A phenylalanine at the end of a helix, flanked by leucines and a loop bearing an arginine, marks this site on an ANTAR domain-containing protein from Streptomyces.

Target sequence: MSAELERLRAENRQLHEAVTSHAVVDQAIGVLVALGRISPTDGFAVLRQVSQHTNIKLSALAECILQHGRGADLPGPVQTELLTALKERFVPTGLFDKSGDAAAWIR

Starting nanobody: QVQLQESGGGLEQPGGSLRLSCATSGVPVGLLVVGWYRQAPGKQRELVATFYLLGLKDYADFVEGRFTISRDNAKNTVYLQMNGLRPEDTAVYYCHAILNDILTGRKYQYWGQGTQVTVSS

Modelled complex:
């Protein structure tokens, strides 16, 4: 078998893996937009933040989000970091130490 | 138009229980971030618990596992189950909701009228 054929097969496998990985991440962003009520740009930022803080690869985190959208539980570390990321985007940081100020600000 | 109506407040003894309800209308409750705030006489309003989107929940430290926030999508209602009540839990409890318009980026806030919780020693 020619070296050219093996190179093309390897490249084809790498391209298919890249397409599949991007699709899973895009699907997870869709879940965050639809169920998390955030923009697509913020959806990717949330995934990246959670991935960085948990050290879970972005595609594996995306699978967790998809399974959660289907009713599965989130792993504890993912749940913790996802909650942190959502709190930053919906209510001001320090909500509990600024409860009176947060109420006035929201008005 | 989103509206919030609290109910379930009342007088209770220490160690007792109450369940507060926040009935929502105007939008499916699953699209809202719904929280409970409380305000005791002479004190600032403080956050008690929040039901975030994706089913994620958060509690103030003073709750100490005594309260549980939950959501019933079919009834379009958020609940605060309050167990192990203490005199310091005496306050007006307000339902609060945030709707994020993801197309415009604008956030809209809504408050209920409040429901009184009194825990007598």
């Amino acid at each position: 078998m020619s070296a050219e054929l093996e190179r093309l097969r390897a490249e084809n496998r790498q391209l298919h893996e890249a397409v599949t990985s991007h699709a899973v991440v895009d699907q997870a962003i869709g879940v965050l937009v639809a169920l998390g009520r955030i923009s697509p740009t913020d959806g990717f930022a949330v995934l990246r933040q959670v991935s960085q803080h948990t050290n879970i690869k972005l595609s594996a985190l995306a699978e967790c989000i998809l399974q959660h959208g289907r009713g599965a539980d989130l792993p504890g570390p993912v749940q913790t970091e996802l909650l942190t990321a959502l709190k930053e985007r919906f209510v001001p940081t320090g909500l509990f130490d600024k409860s009176g100020d947060a109420a006035a600000w929201i008005r | 138009q989103v509206q919030l109506q609290e109910s379930g407040g009342g007088l209770e003894q220490p160690g007792g229980s109450l369940r507060l309800s926040c009935a929502t209308s105007g939008v499916p409750v699953g699209l809202l971030v719904v929280g409970w705030y409380r305000q005791a006489p002479g004190k600032q309003r403080e956050l008690v618990a929040t039901f975030y989107l994706l089913g994620l929940k958060d509690y103030a430290d003073f709750v100490e596992g005594r309260f549980t926030i939950s959501r019933d999508n079919a009834k379009n209602t958020v609940y605060l189950q309050m167990n192990g009540l203490r005199p310091e839990d005496t306050a007006v409890y307000y339902c609060h909701a945030i709707l994020n318009d993801i197309l415009t980026g604008r956030k809209y806030q809504y408050w209920g009228q409040g429901t009184q919780v009194t825990v007598s020693s």

Every structure and outcome here comes from prediction, and none from measurement. Residues are numbered sequentially along each chain, without an antibody scheme. Substitutions are always in the binder, and each trial builds on the running best.

The first trial puts leucine in place of Tyr52 and proline in place of Leu53, both in CDR2. The tyrosine lies against target Leu83 and Lys87, and Leu53 against target Gly36, Arg37 and Phe90. The pair is predicted to be harmless but no better, and is not kept. Leu52 retains only Leu83, while Pro53 trades Arg37 for target Leu86, so losses and gains may cancel.

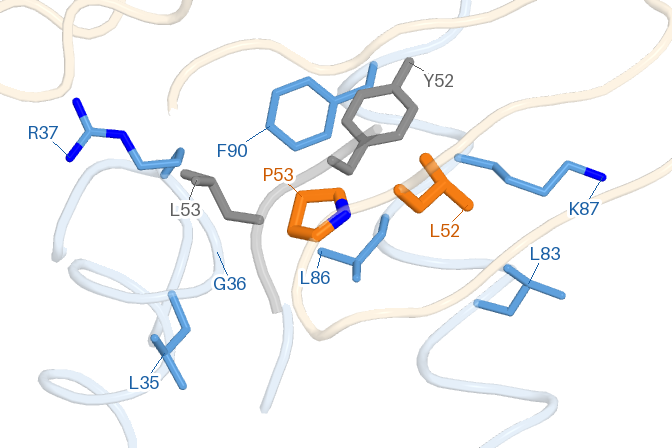
Leucine in place of Tyr52 and proline in place of Leu53, with old side chains gray, new ones orange and target residues, including Leu83 and Phe90, blue. Each close-up shows one of several predicted models, with close polar atoms joined by dashes; the text goes by what most predictions agree on, which may be fewer bonds.

Next comes leucine in place of Gln109, a CDR3 residue that grazes target Trp105. The computed effect is neutral, and glutamine stays. Leu109 meets target Phe96, a contact that apparently adds little.

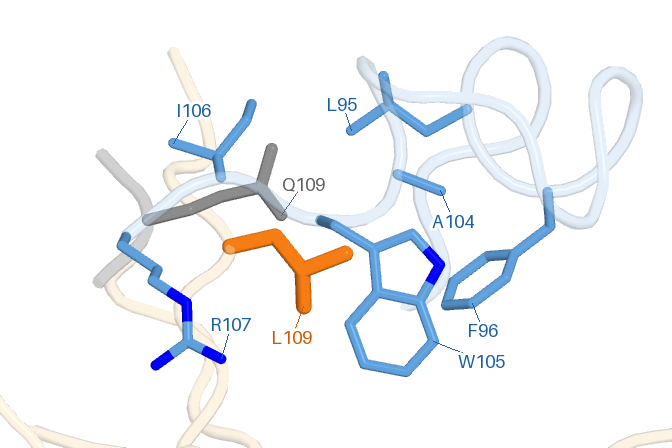
Leucine in place of Gln109, near target Phe96 and Trp105.

In CDR2, Leu56 rests on target Gln79, Leu82 and Leu83, while Tyr59 has no lasting contact. Glutamate in place of Leu56, with methionine in place of Tyr59, gives a far poorer predicted binder. No reliable complex emerges. A charge among leucines is a plausible cause, though the substitutions are not separated.

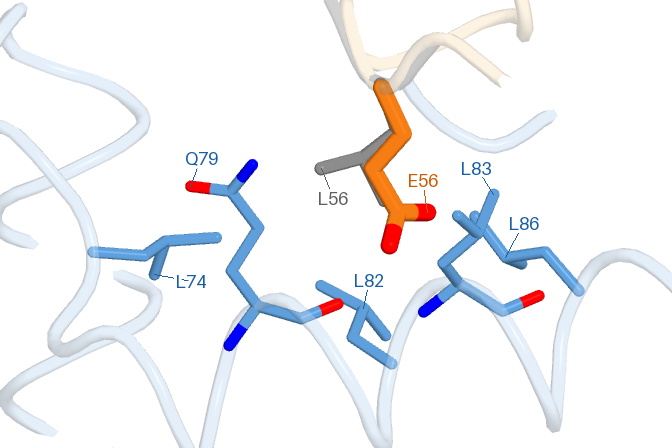
Glutamate in place of Leu56, overlaid on the earlier pose beside target Leu82 and Leu83.

Another trial puts glutamate in place of Leu53, which touches target Gly36, Arg37 and Phe90, and proline in place of Leu56, on the helix around target Leu82. This is computed to be highly unfavorable. The binder's placement becomes uncertain, perhaps because both hydrophobic contacts are disturbed.

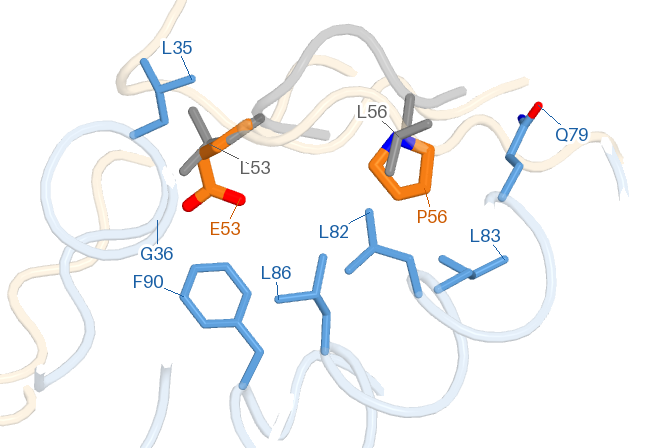
Glutamate in place of Leu53 and proline in place of Leu56, near target Gly36, Leu83 and Phe90.

Isoleucine in place of Leu56 changes only the branching of the side chain facing target Gln79, Leu82 and Leu83. It is predicted to be harmful. Ile56 loses Gln79, and the pose shifts, parting binder Leu53 from target Phe90 despite gains elsewhere. Shape seems to matter here as well as hydrophobicity.

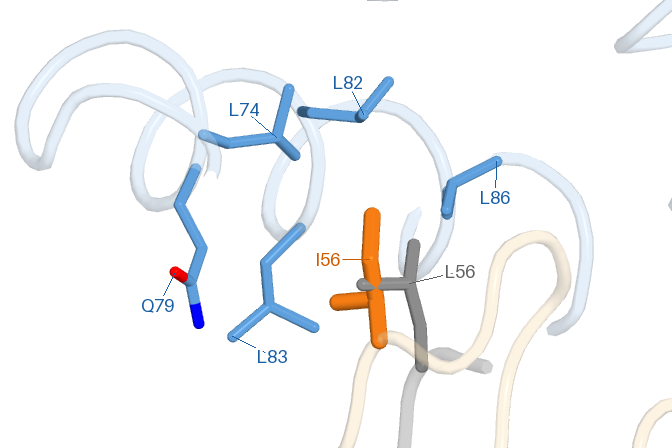
Isoleucine in place of Leu56, beside target Gln79, Leu82 and Leu83.

Leucine in place of Tyr52, the ring against target Leu83 and Lys87, now appears alone. The result is a poorer predicted binder. Leu52 misses Lys87, and binder Leu56 leaves target Gln79, although framework residues reach target Phe96. Comparison with the first trial suggests that Pro53 offsets this cost. The starting design remains the running best.

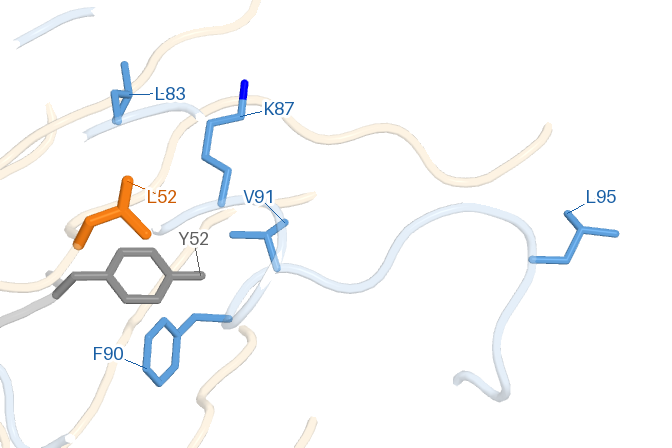
Leucine in place of Tyr52, near target Leu83, Lys87 and Phe90.

Asparagine in place of Gly105 adds a side chain where CDR3 has no stable contact. This is predicted to be helpful and becomes the running best. Asn105 hydrogen-bonds to target Asp42, a likely source of the gain, since an amide can donate to a carboxylate. The pose also moves, bringing binder His96 to target Pro92 and binder Gln109 to the backbone of target Thr93.

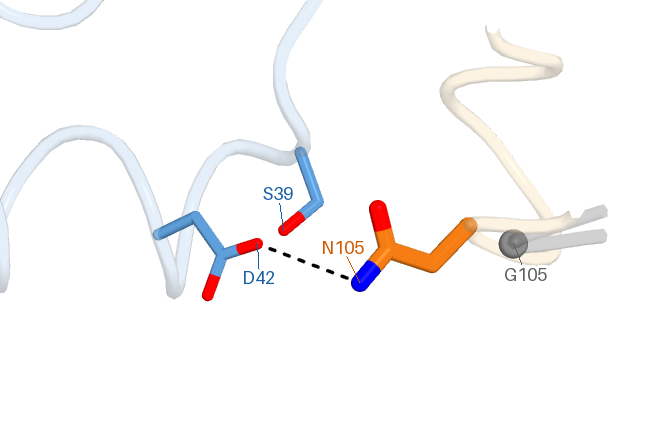
Asparagine in place of Gly105, near target Ser39 and Asp42, with the old binder overlaid on the new pose.

The next trial combines phenylalanine in place of Tyr52 with proline in place of Leu53. Tyr52 still touches target Leu83 and Lys87, and Leu53 now touches target Gly36 and Arg37. The pair is computed to be favorable, and both are carried forward. In a shifted pose, both keep those partners and Phe52 adds target Leu86 and Phe90, while the contacts with target Pro92 and Thr93 lapse. A ring without a hydroxyl may settle better on this nonpolar helix, and proline may stiffen the loop, but neither earns the credit alone.

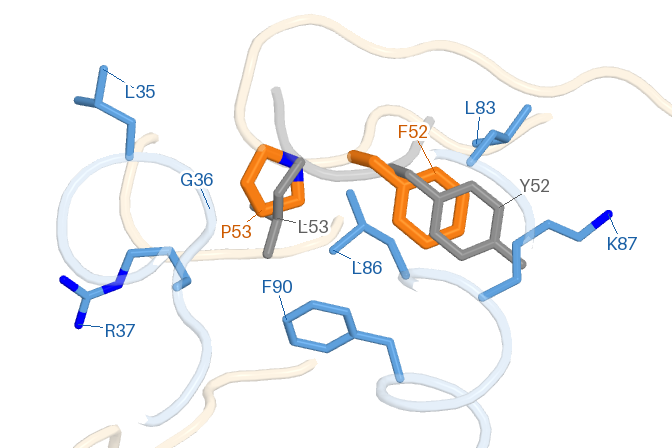
Phenylalanine in place of Tyr52 and proline in place of Leu53, near target Gly36, Leu86 and Phe90.

Phenylalanine in place of Leu54 comes with threonine in place of Ile102. Leu54 touches target Leu35, Gly36 and His68 and makes backbone hydrogen bonds there; Ile102, in CDR3, touches target Arg37 and Ile38. The variant is a better predicted binder and the new running best. Phe54 gives up the hydrogen bonds but adds target Leu32 and Leu82, Thr102 adds target Val33, and binder Pro53 reaches target Leu86. Broader packing probably explains the joint gain.

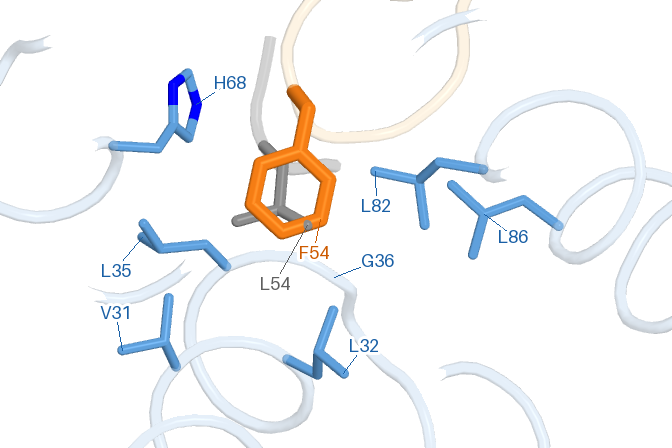
Phenylalanine in place of Leu54, among target Leu32, Leu35, His68 and Leu82.

Binder Phe52 now spans target Leu83, Leu86, Lys87, Phe90 and Val91, and Phe54 sits among target Leu32, Leu35, Gly36, His68 and Leu82. Glycine in place of Phe52, with serine in place of Phe54, is predicted to be very harmful. No convincing pose remains, presumably because such small residues cannot cover the surface that the rings bury.

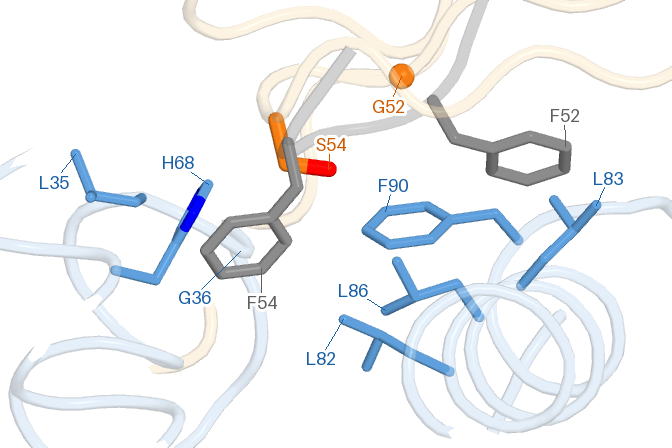
Glycine in place of Phe52 and serine in place of Phe54, overlaid on the earlier pose near target Leu35, Leu86 and Phe90.

Threonine in place of Val33, a CDR1 contact with target Phe90, accompanies glutamine in place of Asn100, which hydrogen-bonds from CDR3 to the backbone of target Arg37. Together they are computed to be strongly unfavorable. Gln100 bonds to target Ser39 and Asp42, but binder Asn105 loses Asp42. Thr33 only brushes Phe90, and binder Phe52 leaves it. The new polar contacts apparently fail to repay those displaced.

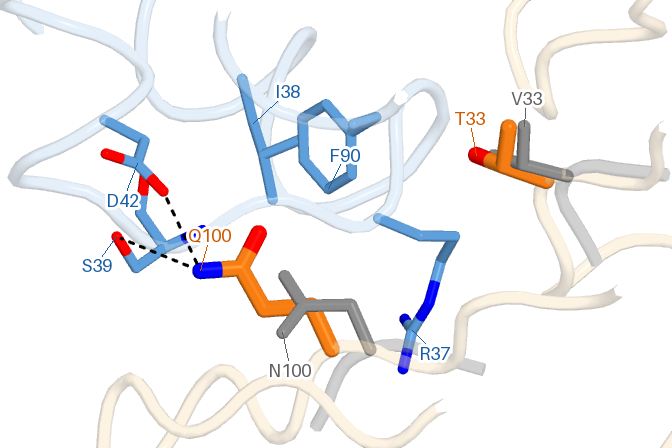
Threonine in place of Val33 and glutamine in place of Asn100, near target Ser39, Asp42 and Phe90.

Threonine in place of Lys57 alters a CDR2 residue that scarcely reaches target Leu83. Predicted binding is about unchanged, and lysine stays. Thr57 is just as peripheral, which probably explains the indifference.

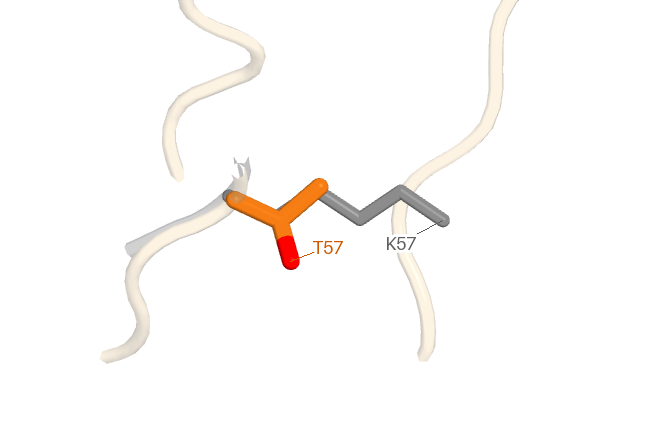
Threonine in place of Lys57, with no target residue near enough to draw.

Tyrosine in place of Phe54 adds a hydroxyl to the ring among target Leu32, Leu35, His68 and Leu82. This makes a much poorer predicted binder. Tyr54 keeps most of the packing and even hydrogen-bonds to the backbone of Leu32, so the contacts do not explain the drop. Burying the hydroxyl may cost more than its bond returns.

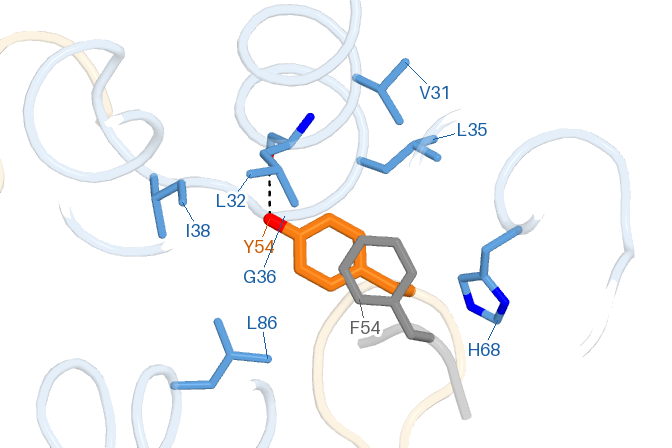
Tyrosine in place of Phe54, near target Leu32, Leu35 and His68.

In CDR3, Lys107 lies along target Phe90 and Trp105. Phenylalanine in place of Lys107 is predicted to be harmless, without benefit, and is not kept. The ring retains both partners, adds target Arg107 and comes with a backbone hydrogen bond to Trp105. Why these additions bring no gain is unclear.

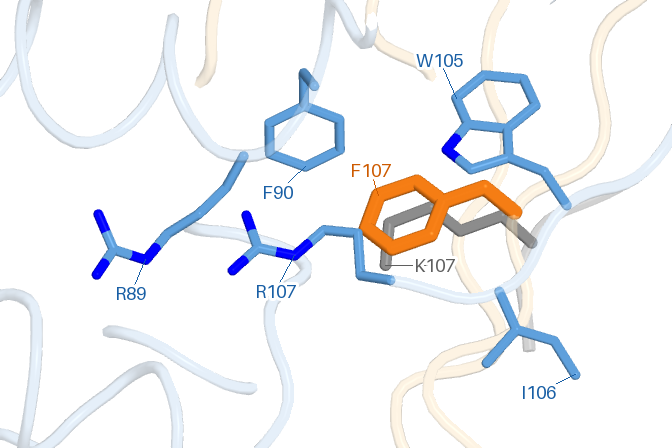
Phenylalanine in place of Lys107, near target Phe90, Trp105 and Arg107.

Phenylalanine in place of Thr102 is paired with aspartate in place of Asn105. The threonine touches target Val33, Arg37 and Ile38; the asparagine touches target Ser39 and bonds to Asp42. The computed effect is severely unfavorable. Phe102 keeps the same neighbors, but Asp105 sets a negative charge beside Asp42. Repulsion is the likely problem, although the bulky ring may contribute.

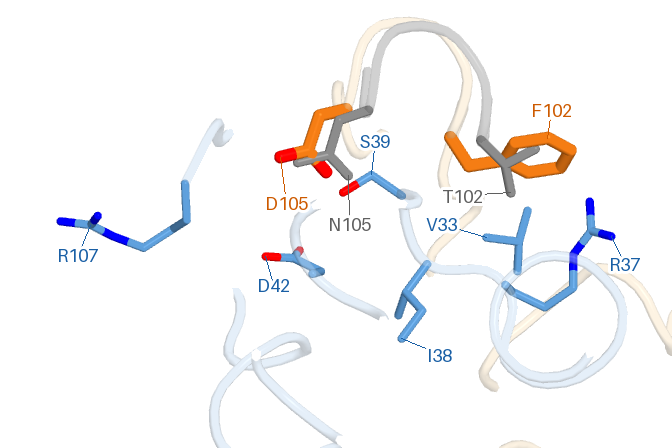
Phenylalanine in place of Thr102 and aspartate in place of Asn105, near target Arg37, Ser39 and Asp42.

Glutamate in place of Val33, against target Phe90, is tried with phenylalanine in place of Leu56, against target Gln79, Leu82 and Leu83. The combination is predicted to be very harmful. It yields no trustworthy pose, and buried charge, crowding or both could be responsible.

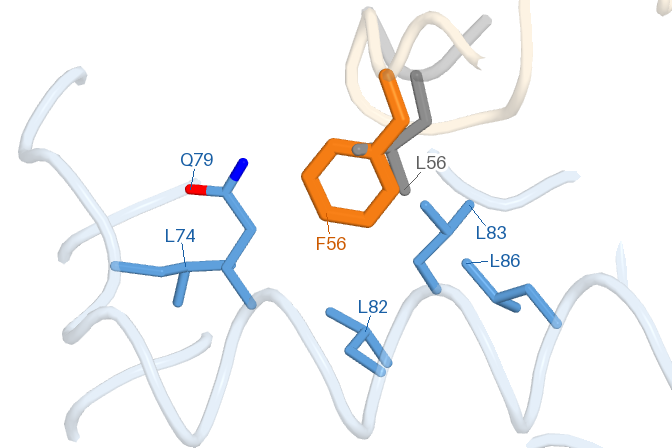
Phenylalanine in place of Leu56, near target Gln79, Leu82 and Leu83.

The overall best carries Phe52, Pro53, Phe54, Thr102 and Asn105, and is a far better predicted binder than the start, with a confidently modelled interface.

Final nanobody: QVQLQESGGGLEQPGGSLRLSCATSGVPVGLLVVGWYRQAPGKQRELVATFFPFGLKDYADFVEGRFTISRDNAKNTVYLQMNGLRPEDTAVYYCHAILNDTLTNRKYQYWGQGTQVTVSS

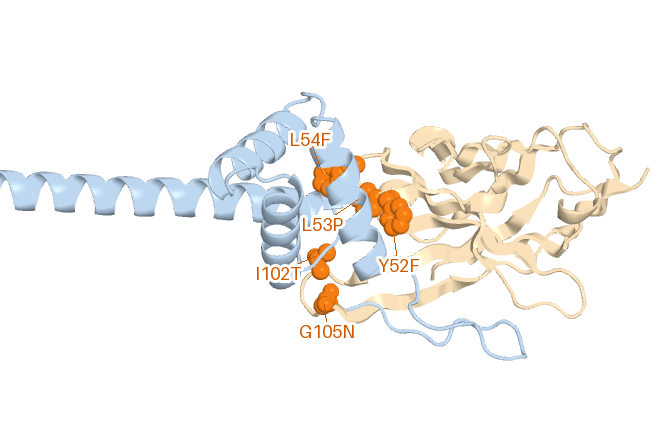
The final complex, with the target pale blue, the binder pale orange and side chains that differ from the start as orange spheres.

The predictions favor a hydrophobic CDR2 against the target's leucine-rich surface: phenylalanine at 52 along the helix from target Leu83 to Phe90, proline at 53 by target Gly36, phenylalanine at 54 toward target Leu32, and leucine at 56. Binder Asp58 keeps a salt bridge with target Lys87, while binder Val33, Ile98 and Lys107 surround target Phe90. Along the target's stretch from Arg37 to Asp42, the favored CDR3 residues are compact, polar and neutral: Asn100, Thr102 and Asn105.

Binder positions 57, 107 and 109 tolerate the substitutions tried. The predictions argue against charged or very small residues at the hydrophobic contacts, altered branching at 56, a ring hydroxyl at 54, and negative charge next to target Asp42.